Designing a minibinder against a RelE/ParE family toxin

The target is a bacterial RelE/ParE family toxin from a type II toxin-antitoxin system.

Target sequence: MKILHNKRRIQRTKRFARDIKKISESVQKEAFQISQKLADDIFHASLNVCSMTGLKGIYRVVIKKDYRMIFSFDRENLYLLRIGHRKDIYRKMEL

Starting binder: DDDDEDDDEDAELAKNPAARRLVRRIVRLFRRAKRAIRRAVRRGDLTKDEGQQIFIIAFLRKDLLVDALQ

Co-folded model of the target and the binder:
């Protein structure tokens, strides 16, 4: 496993960059720490990672109880897509 | 409203004028798809849960397409 394991490179979409500016510095720091853990091991036991409702390849992780970070990944990269408060982040995705 | 503001921001960040035009087209198609999904749910052609799931997929894929043009 470790012989084939490469730490994934963290890629941030421009939408994610805009999202991060709207949240507190405390949440930003926690998101950074969690993103580093995800880059090492997507399914690290300390992380609350779930697939999003039947969406192949799209996941979310919990940050400080009330925040969510939405991401995808492939073999080489971790793609940070969205971040925000649970009450807000899904509002834009609500039909 | 909020959707319109996000769409304007996305197009303004496009890497060049041709990309900006394509972003606007992608966003326009996405808005049409959202309305079509809403209508299908109202008619009962889709359940509420099915419509919501399809929309989340479309929304996140639209964001990835737009990002590639920025």
């Amino acid at each position: 496993m470790k012989i084939l394991h490469n730490k994934r490179r963290i890629q941030r979409t421009k939408r994610f960059a805009r999202d991060i500016k709207k949240i507190s510095e405390s949440v930003q720091k926690e998101a950074f720490q969690i993103s580093q853990k995800l880059a090492d091991d997507i399914f690290h036991a300390s992380l609350n990672v779930c697939s999003m409702t039947g969406l192949k390849g799209i996941y979310r992780v919990v940050i400080k109880k009330d925040y969510r970070m939405i991401f995808s990944f492939d073999r080489e990269n971790l793609y940070l897509l969205r971040i925000g408060h649970r009450k807000d982040i899904y509002r834009k995705m609500e039909l | 409203d909020d959707d319109d503001e996000d769409d304007d921001e996305d197009a303004e960040l496009a890497k060049n004028p041709a990309a900006r035009r394509l972003v606007r087209r992608i966003v326009r198609l996405f808005r049409r798809a959202k309305r079509a999904i809403r209508r299908a749910v109202r008619r009962g052609d889709l359940t509420k849960d099915e419509g919501q799931q399809i929309f989340i997929i479309a929304f996140l894929r639209k964001d990835l397409l737009v990002d590639a043009l920025q």

Every structure and effect described here comes from computer prediction, not from measurement.

What does I57V do to the starting design, our first incumbent? The binder's Ile57, in its third helix, rests against the target's Leu55.

Result: The modelled interface is about as good as before, and the incumbent stays. Valine still reaches Leu55, so the extra carbon of isoleucine seems dispensable.

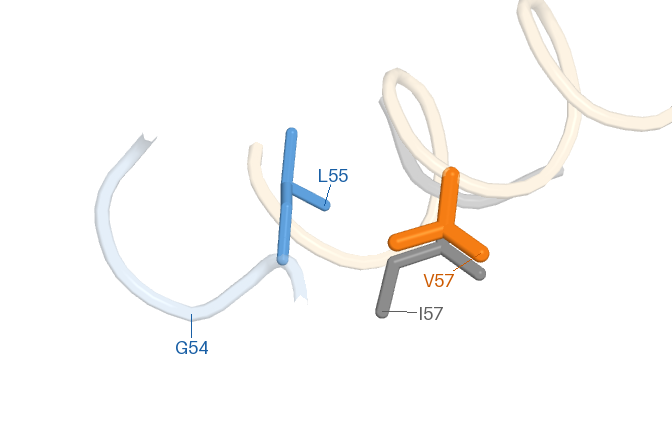
I57V beside the target's Gly54 and Leu55, with the old side chain in gray, the new one in orange and target residues in blue. In every panel, a dashed line is a polar contact in that particular model; the text counts only contacts that most of the models share.

How does Q52R fare? Gln52, also in helix 3, hydrogen-bonds to the backbone of the target's Met93 and Leu95 and lies against Glu94.

Result: Predicted binding is weaker, and the mutant cannot be placed reliably on the target. Arginine might seem a good partner for Glu94, but it probably cannot reproduce the backbone bonds of the shorter, neutral amide.

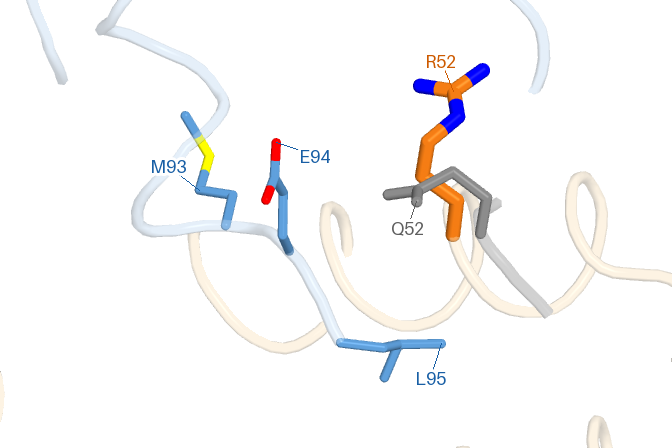
Q52R with the target's Met93, Glu94 and Leu95.

What about I57F, which puts an aromatic ring where the binder's Ile57 meets the target's Leu55?

Result: Predicted affinity is essentially unchanged, and the substitution is not kept. Phenylalanine touches Leu55 just as isoleucine and valine do, suggesting that this position accepts hydrophobic side chains of various sizes.

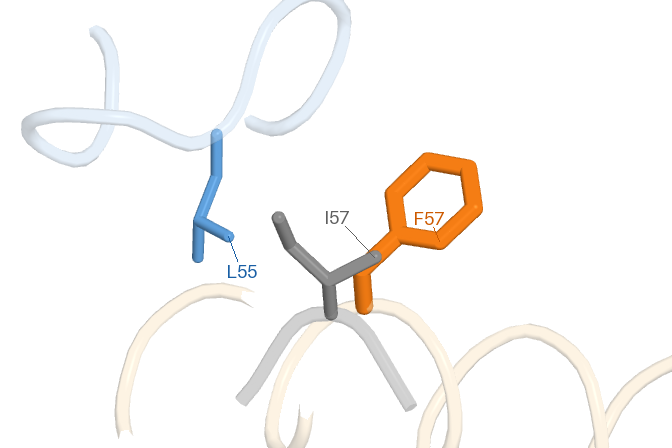
I57F next to the target's Leu55.

What happens when D10E, R38L and I56H are combined? Asp10 in helix 1 forms salt bridges with the target's Arg15 and Arg18, Arg38 in helix 2 leans on its Leu95, and Ile56 in helix 3 contacts its Leu55 and Met93.

Result: The modelled interface deteriorates, leaving no dependable binding arrangement. Polar histidine may suit its hydrophobic neighbours poorly, but any of the three substitutions could be responsible.

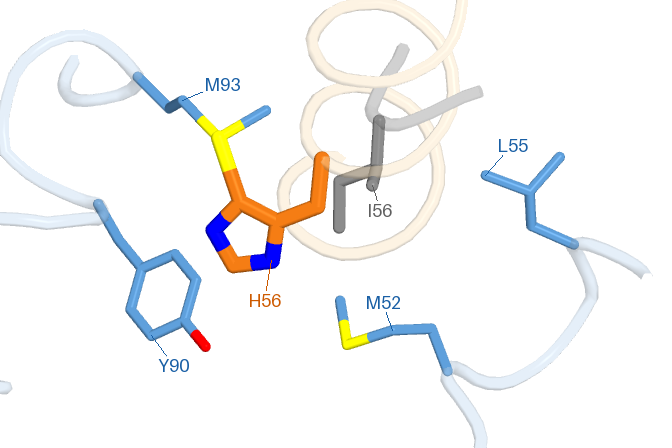
I56H among the target's Met52, Leu55, Tyr90 and Met93.

How does a mutant with D6N, R38P and Q70R compare? Asp6 in helix 1 pairs with the target's Arg15 and Lys92, Arg38 touches its Leu95, and the binder's terminal Gln70 contacts its Lys14.

Result: Predicted affinity is lower, and the binder's position becomes uncertain. Losing an acid and adding an arginine near basic target residues could both hurt, as could a proline within helix 2. Their effects cannot be separated here.

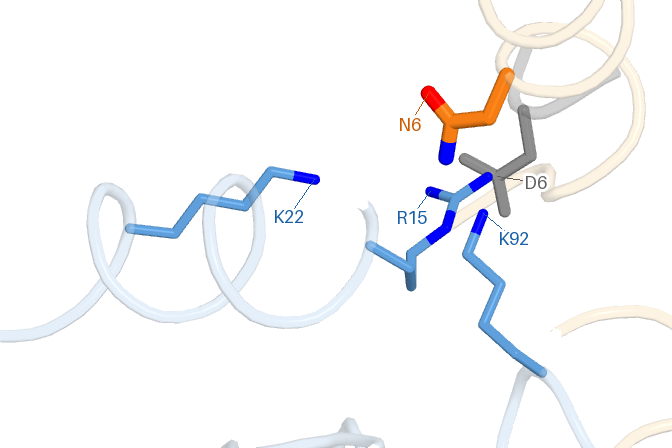
D6N, laid onto the incumbent's pose, with the target's Arg15, Lys22 and Lys92.

What follows from K34N, G51F and D67N? The binder's Lys34 in helix 2 grazes the target's Glu94 and Leu95, and Gly51 in helix 3 just reaches Leu95. Further along helix 3, Asp67 sits against the target's Thr13 and hydrogen-bonds to the backbone of its Lys14.

Result: Binding is predicted to be weaker, with no trustworthy model of the complex. A ring in place of glycine may crowd the target's tail, though the other substitutions could also contribute.

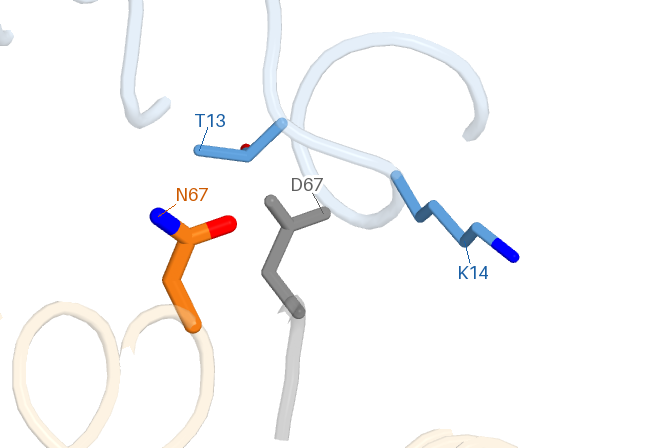
D67N near the target's Thr13 and Lys14.

What is the effect of V41L, F55R and D63P together? Val41 in helix 2 brushes the target's Leu95. In helix 3, Phe55 lies across the target's Met93, Glu94 and Leu95, and Asp63 forms a salt bridge with its Arg82.

Result: The modelled interface deteriorates and the docking becomes unreliable. Plausible causes include a charge replacing an aromatic contact and a proline distorting the main binding helix, but neither is tested alone.

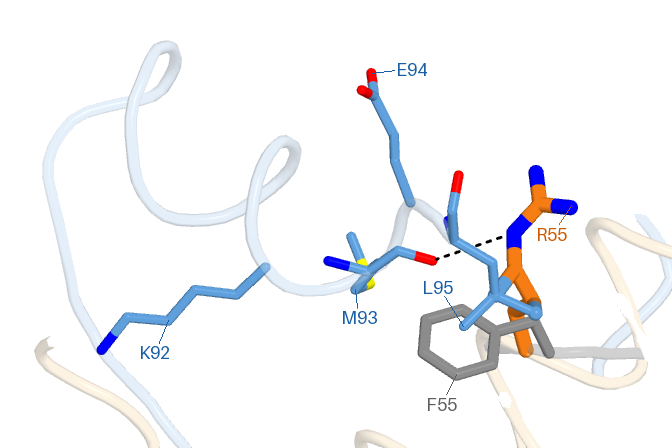
F55R alongside the target's Lys92, Met93, Glu94 and Leu95.

What does F59A do on its own? The ring of Phe59, midway along helix 3, sits against the target's Arg82, Lys92 and Met93.

Result: Predicted binding is weaker, and no well-defined complex emerges. Alanine probably leaves a gap where the ring covered methionine and the nonpolar stems of the basic side chains.

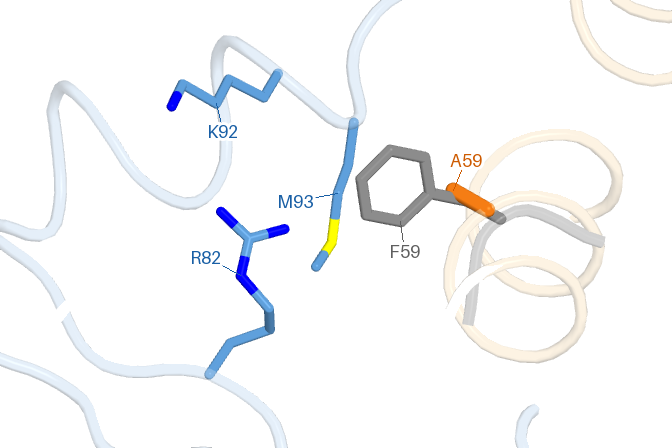
F59A with the target's Arg82, Lys92 and Met93.

How do L13F, G51S and D67P work out? Leu13 in helix 1 rests on the target's Arg18, Gly51 is at the edge of its Leu95, and Asp67 engages its Thr13 and Lys14.

Result: The mutant has lower predicted affinity and no clear placement. Proline could disrupt the end of helix 3, although the blame cannot be assigned to one substitution.

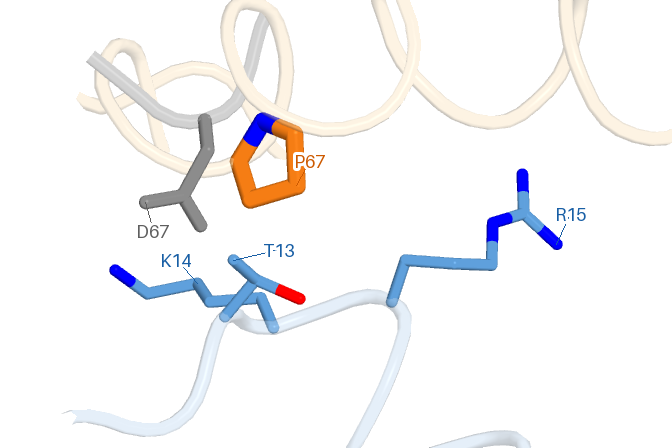
D67P, superimposed on the incumbent's pose, with the target's Thr13, Lys14 and Arg15.

What about D6G, I37K and Q53H? Asp6 bridges to the target's Arg15 and Lys92, Ile37 in helix 2 contacts its Leu95, and Gln53 in helix 3 skims its Thr53, Gly54 and Leu55.

Result: The modelled interface deteriorates, and how the chains meet is left in doubt. Removing an acid or putting a charge at a hydrophobic contact might explain it. The starting design is still the incumbent.

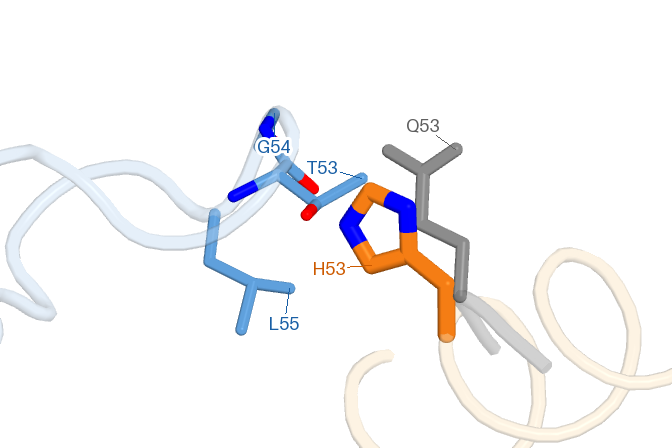
Q53H, placed on the incumbent's pose, beside the target's Thr53, Gly54 and Leu55.

What happens with L13Q, which replaces the helix 1 leucine lying against the target's Arg18 with a polar amide?

Result: Predicted binding is much stronger, and this mutant becomes the incumbent. Gln13 hydrogen-bonds to the target's Lys14. The binder's acids also change partners: Asp3 gains the target's Arg15, Asp6 trades its Lys92 for Arg18, and Glu9 loses its salt bridge to Arg18. A polar side chain probably suits this charged surface better than leucine does.

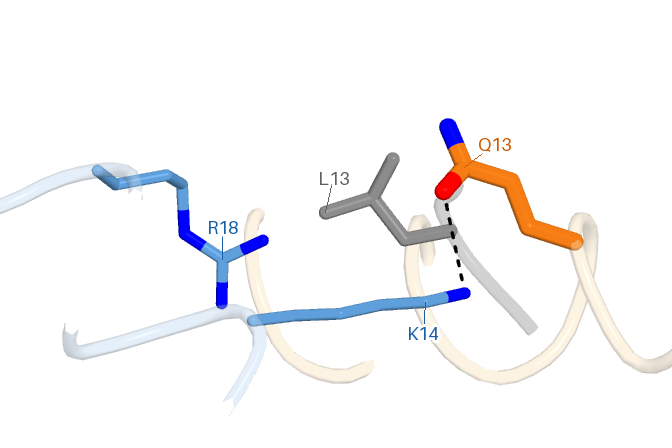
L13Q with the target's Lys14 and Arg18.

How does I56L affect this incumbent? The binder's Ile56 contacts the target's Leu55 and Met93, and leucine is the same size but branches differently.

Result: Predicted affinity is lower, so the substitution is set aside. Leu56 keeps both partners, while the binder's Leu60 loses touch with the target's Arg82. The contacts do not fully explain the decline.

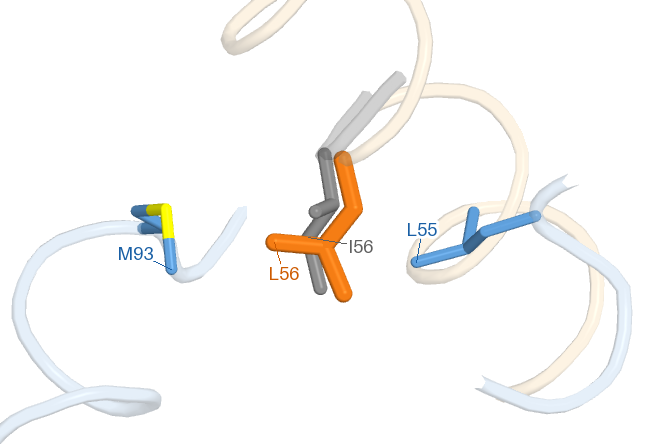
I56L beside the target's Leu55 and Met93.

What does D63L do? In the incumbent, Asp63 of helix 3 lies against the target's Arg15 and forms a salt bridge with it.

Result: The modelled interface deteriorates. Leu63 settles against the target's Leu81 and Arg82, and the binder shifts. Its Asp2 gains the target's Arg91, while Asp3 loses Arg15 and Asp6 loses Arg18. In this sequence, the new packing apparently does not make up for the disturbed charge pairs.

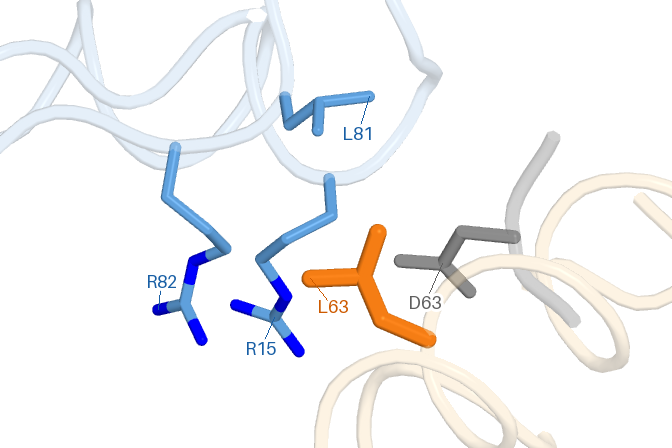
D63L with the target's Arg15, Leu81 and Arg82.

What comes of F59W, which enlarges the aromatic side chain? The binder's Phe59 currently touches the target's Arg15 and Met93.

Result: Predicted binding is much weaker, with no credible docked arrangement, and the incumbent stays. The larger ring may not fit the way this particular binder sits on the target.

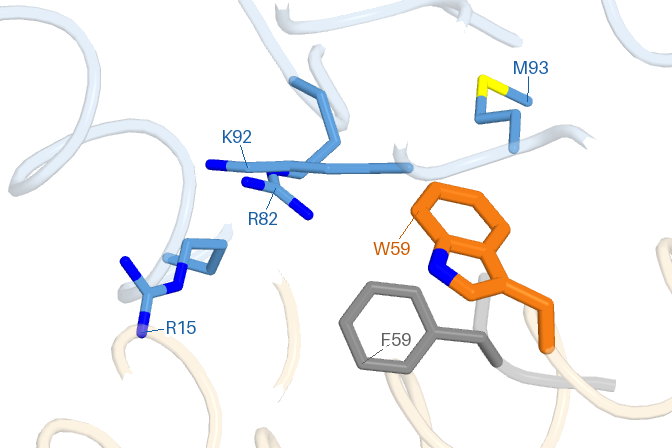
F59W among the target's Arg15, Arg82, Lys92 and Met93.

How does the combination of D2E, I56L and D63L fare? Asp2 in helix 1 has no steady partner in the incumbent, Ile56 touches the target's Leu55 and Met93, and Asp63 pairs with its Arg15.

Result: The modelled interface improves, and all three substitutions join L13Q in a new incumbent. The binder shifts, bringing Leu56 against the target's Met52, Thr53, Ile58 and Met93, and Leu63 against its Arg82. The binder's Asp6 gives up the target's Arg18 and gains a salt bridge to Arg82, while Glu2 has no lasting contact.

Each leucine lowers predicted affinity when introduced alone, so their value seems to depend on context. They may support the shifted position together, but a contribution from D2E cannot be excluded.

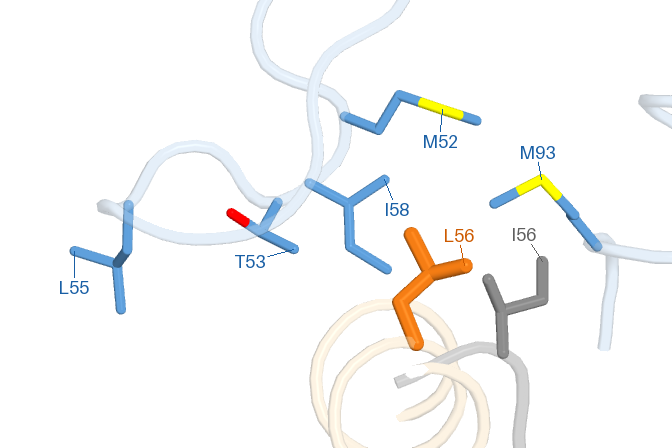
I56L with the target's Met52, Thr53, Leu55, Ile58 and Met93.

What does F59W do in this background, where the binder's Phe59 contacts only the target's Met93?

Result: Predicted affinity is higher, and the mutant takes over as incumbent. Trp59 spans the target's Ile58, Arg82 and Met93. The gain comes despite the binder's Glu2 approaching the like-charged Asp88 of the target. The earlier shift has probably opened room for a ring that the previous incumbent could not accommodate.

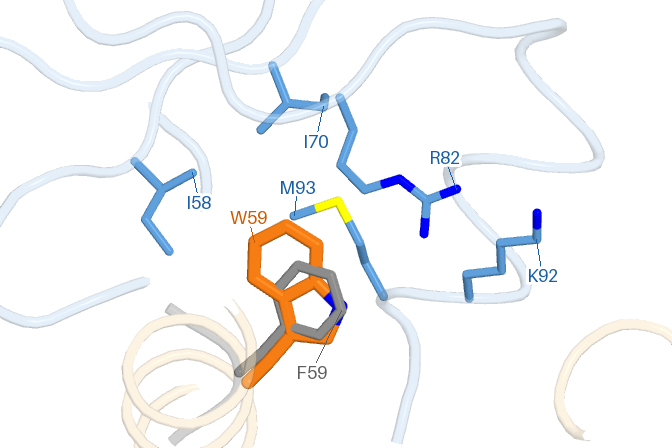
F59W with the target's Ile58, Ile70, Arg82, Lys92 and Met93.

What about Q53A, which shortens the helix 3 glutamine now resting on the target's Thr53?

Result: Predicted binding stays about level, and glutamine is retained. Ala53 only grazes the target's Gly54, so the contact with Thr53 appears to add little.

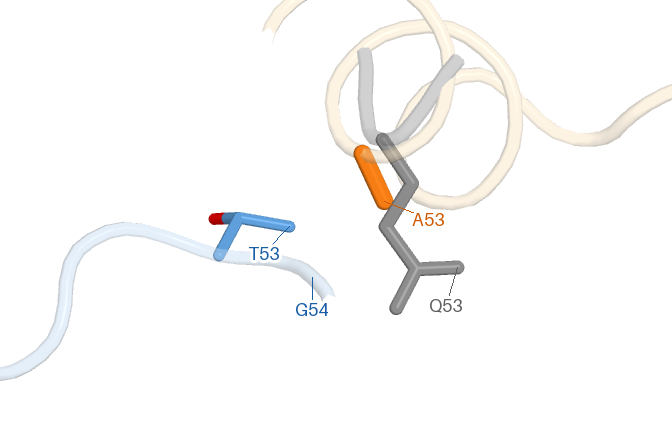
Q53A near the target's Thr53 and Gly54.

The best design overall carries D2E, L13Q, I56L, F59W and D63L. Its interface is predicted with confidence, and its predicted binding is much stronger than that of the starting design.

Final binder: DEDDEDDDEDAEQAKNPAARRLVRRIVRLFRRAKRAIRRAVRRGDLTKDEGQQIFLIAWLRKLLLVDALQ

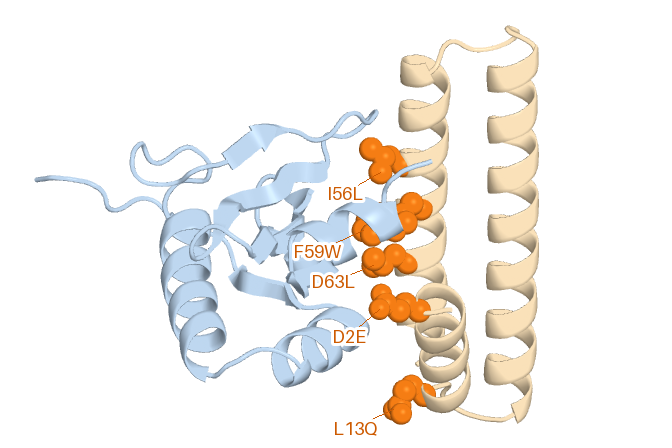
The whole final complex, with the target in pale blue, the binder in pale orange and side chains that differ from the start as orange spheres.

For this target, the predictions favor a hydrophobic face on helix 3. The binder's Phe55, Leu56, Trp59, Leu60 and Leu63 cover a patch that includes the target's Met52, Ile58, Leu81, Met93 and the stem of Arg82. Binder position 59 needs an aromatic ring, with tryptophan favored only once D2E, I56L and D63L are present. The target's tail is held by the binder's Gln52, which bonds to the backbone of Met93 and Leu95, and by Lys34, Ile37 and Arg38 of helix 2, which surround Leu95.

On helix 1, the predictions favor acidic and polar side chains. The binder's Asp6, Glu9 and Asp10 meet a basic surface centred on the target's Arg15 and Arg18, and glutamine at position 13 does much better than leucine. At the far end of helix 3, Asp67 hydrogen-bonds with the target's Lys14. Binder positions 53 and 57 tolerate the single substitutions tried.

The predictions argue against arginine at binder position 52 and alanine at 59. Prolines within helices, loss of the acid at 6 and charges at hydrophobic contacts also look risky, though these appear only in combinations. Avoid judging positions 56, 59 and 63 separately, since the same side chain can raise or lower predicted affinity depending on the rest of the binder.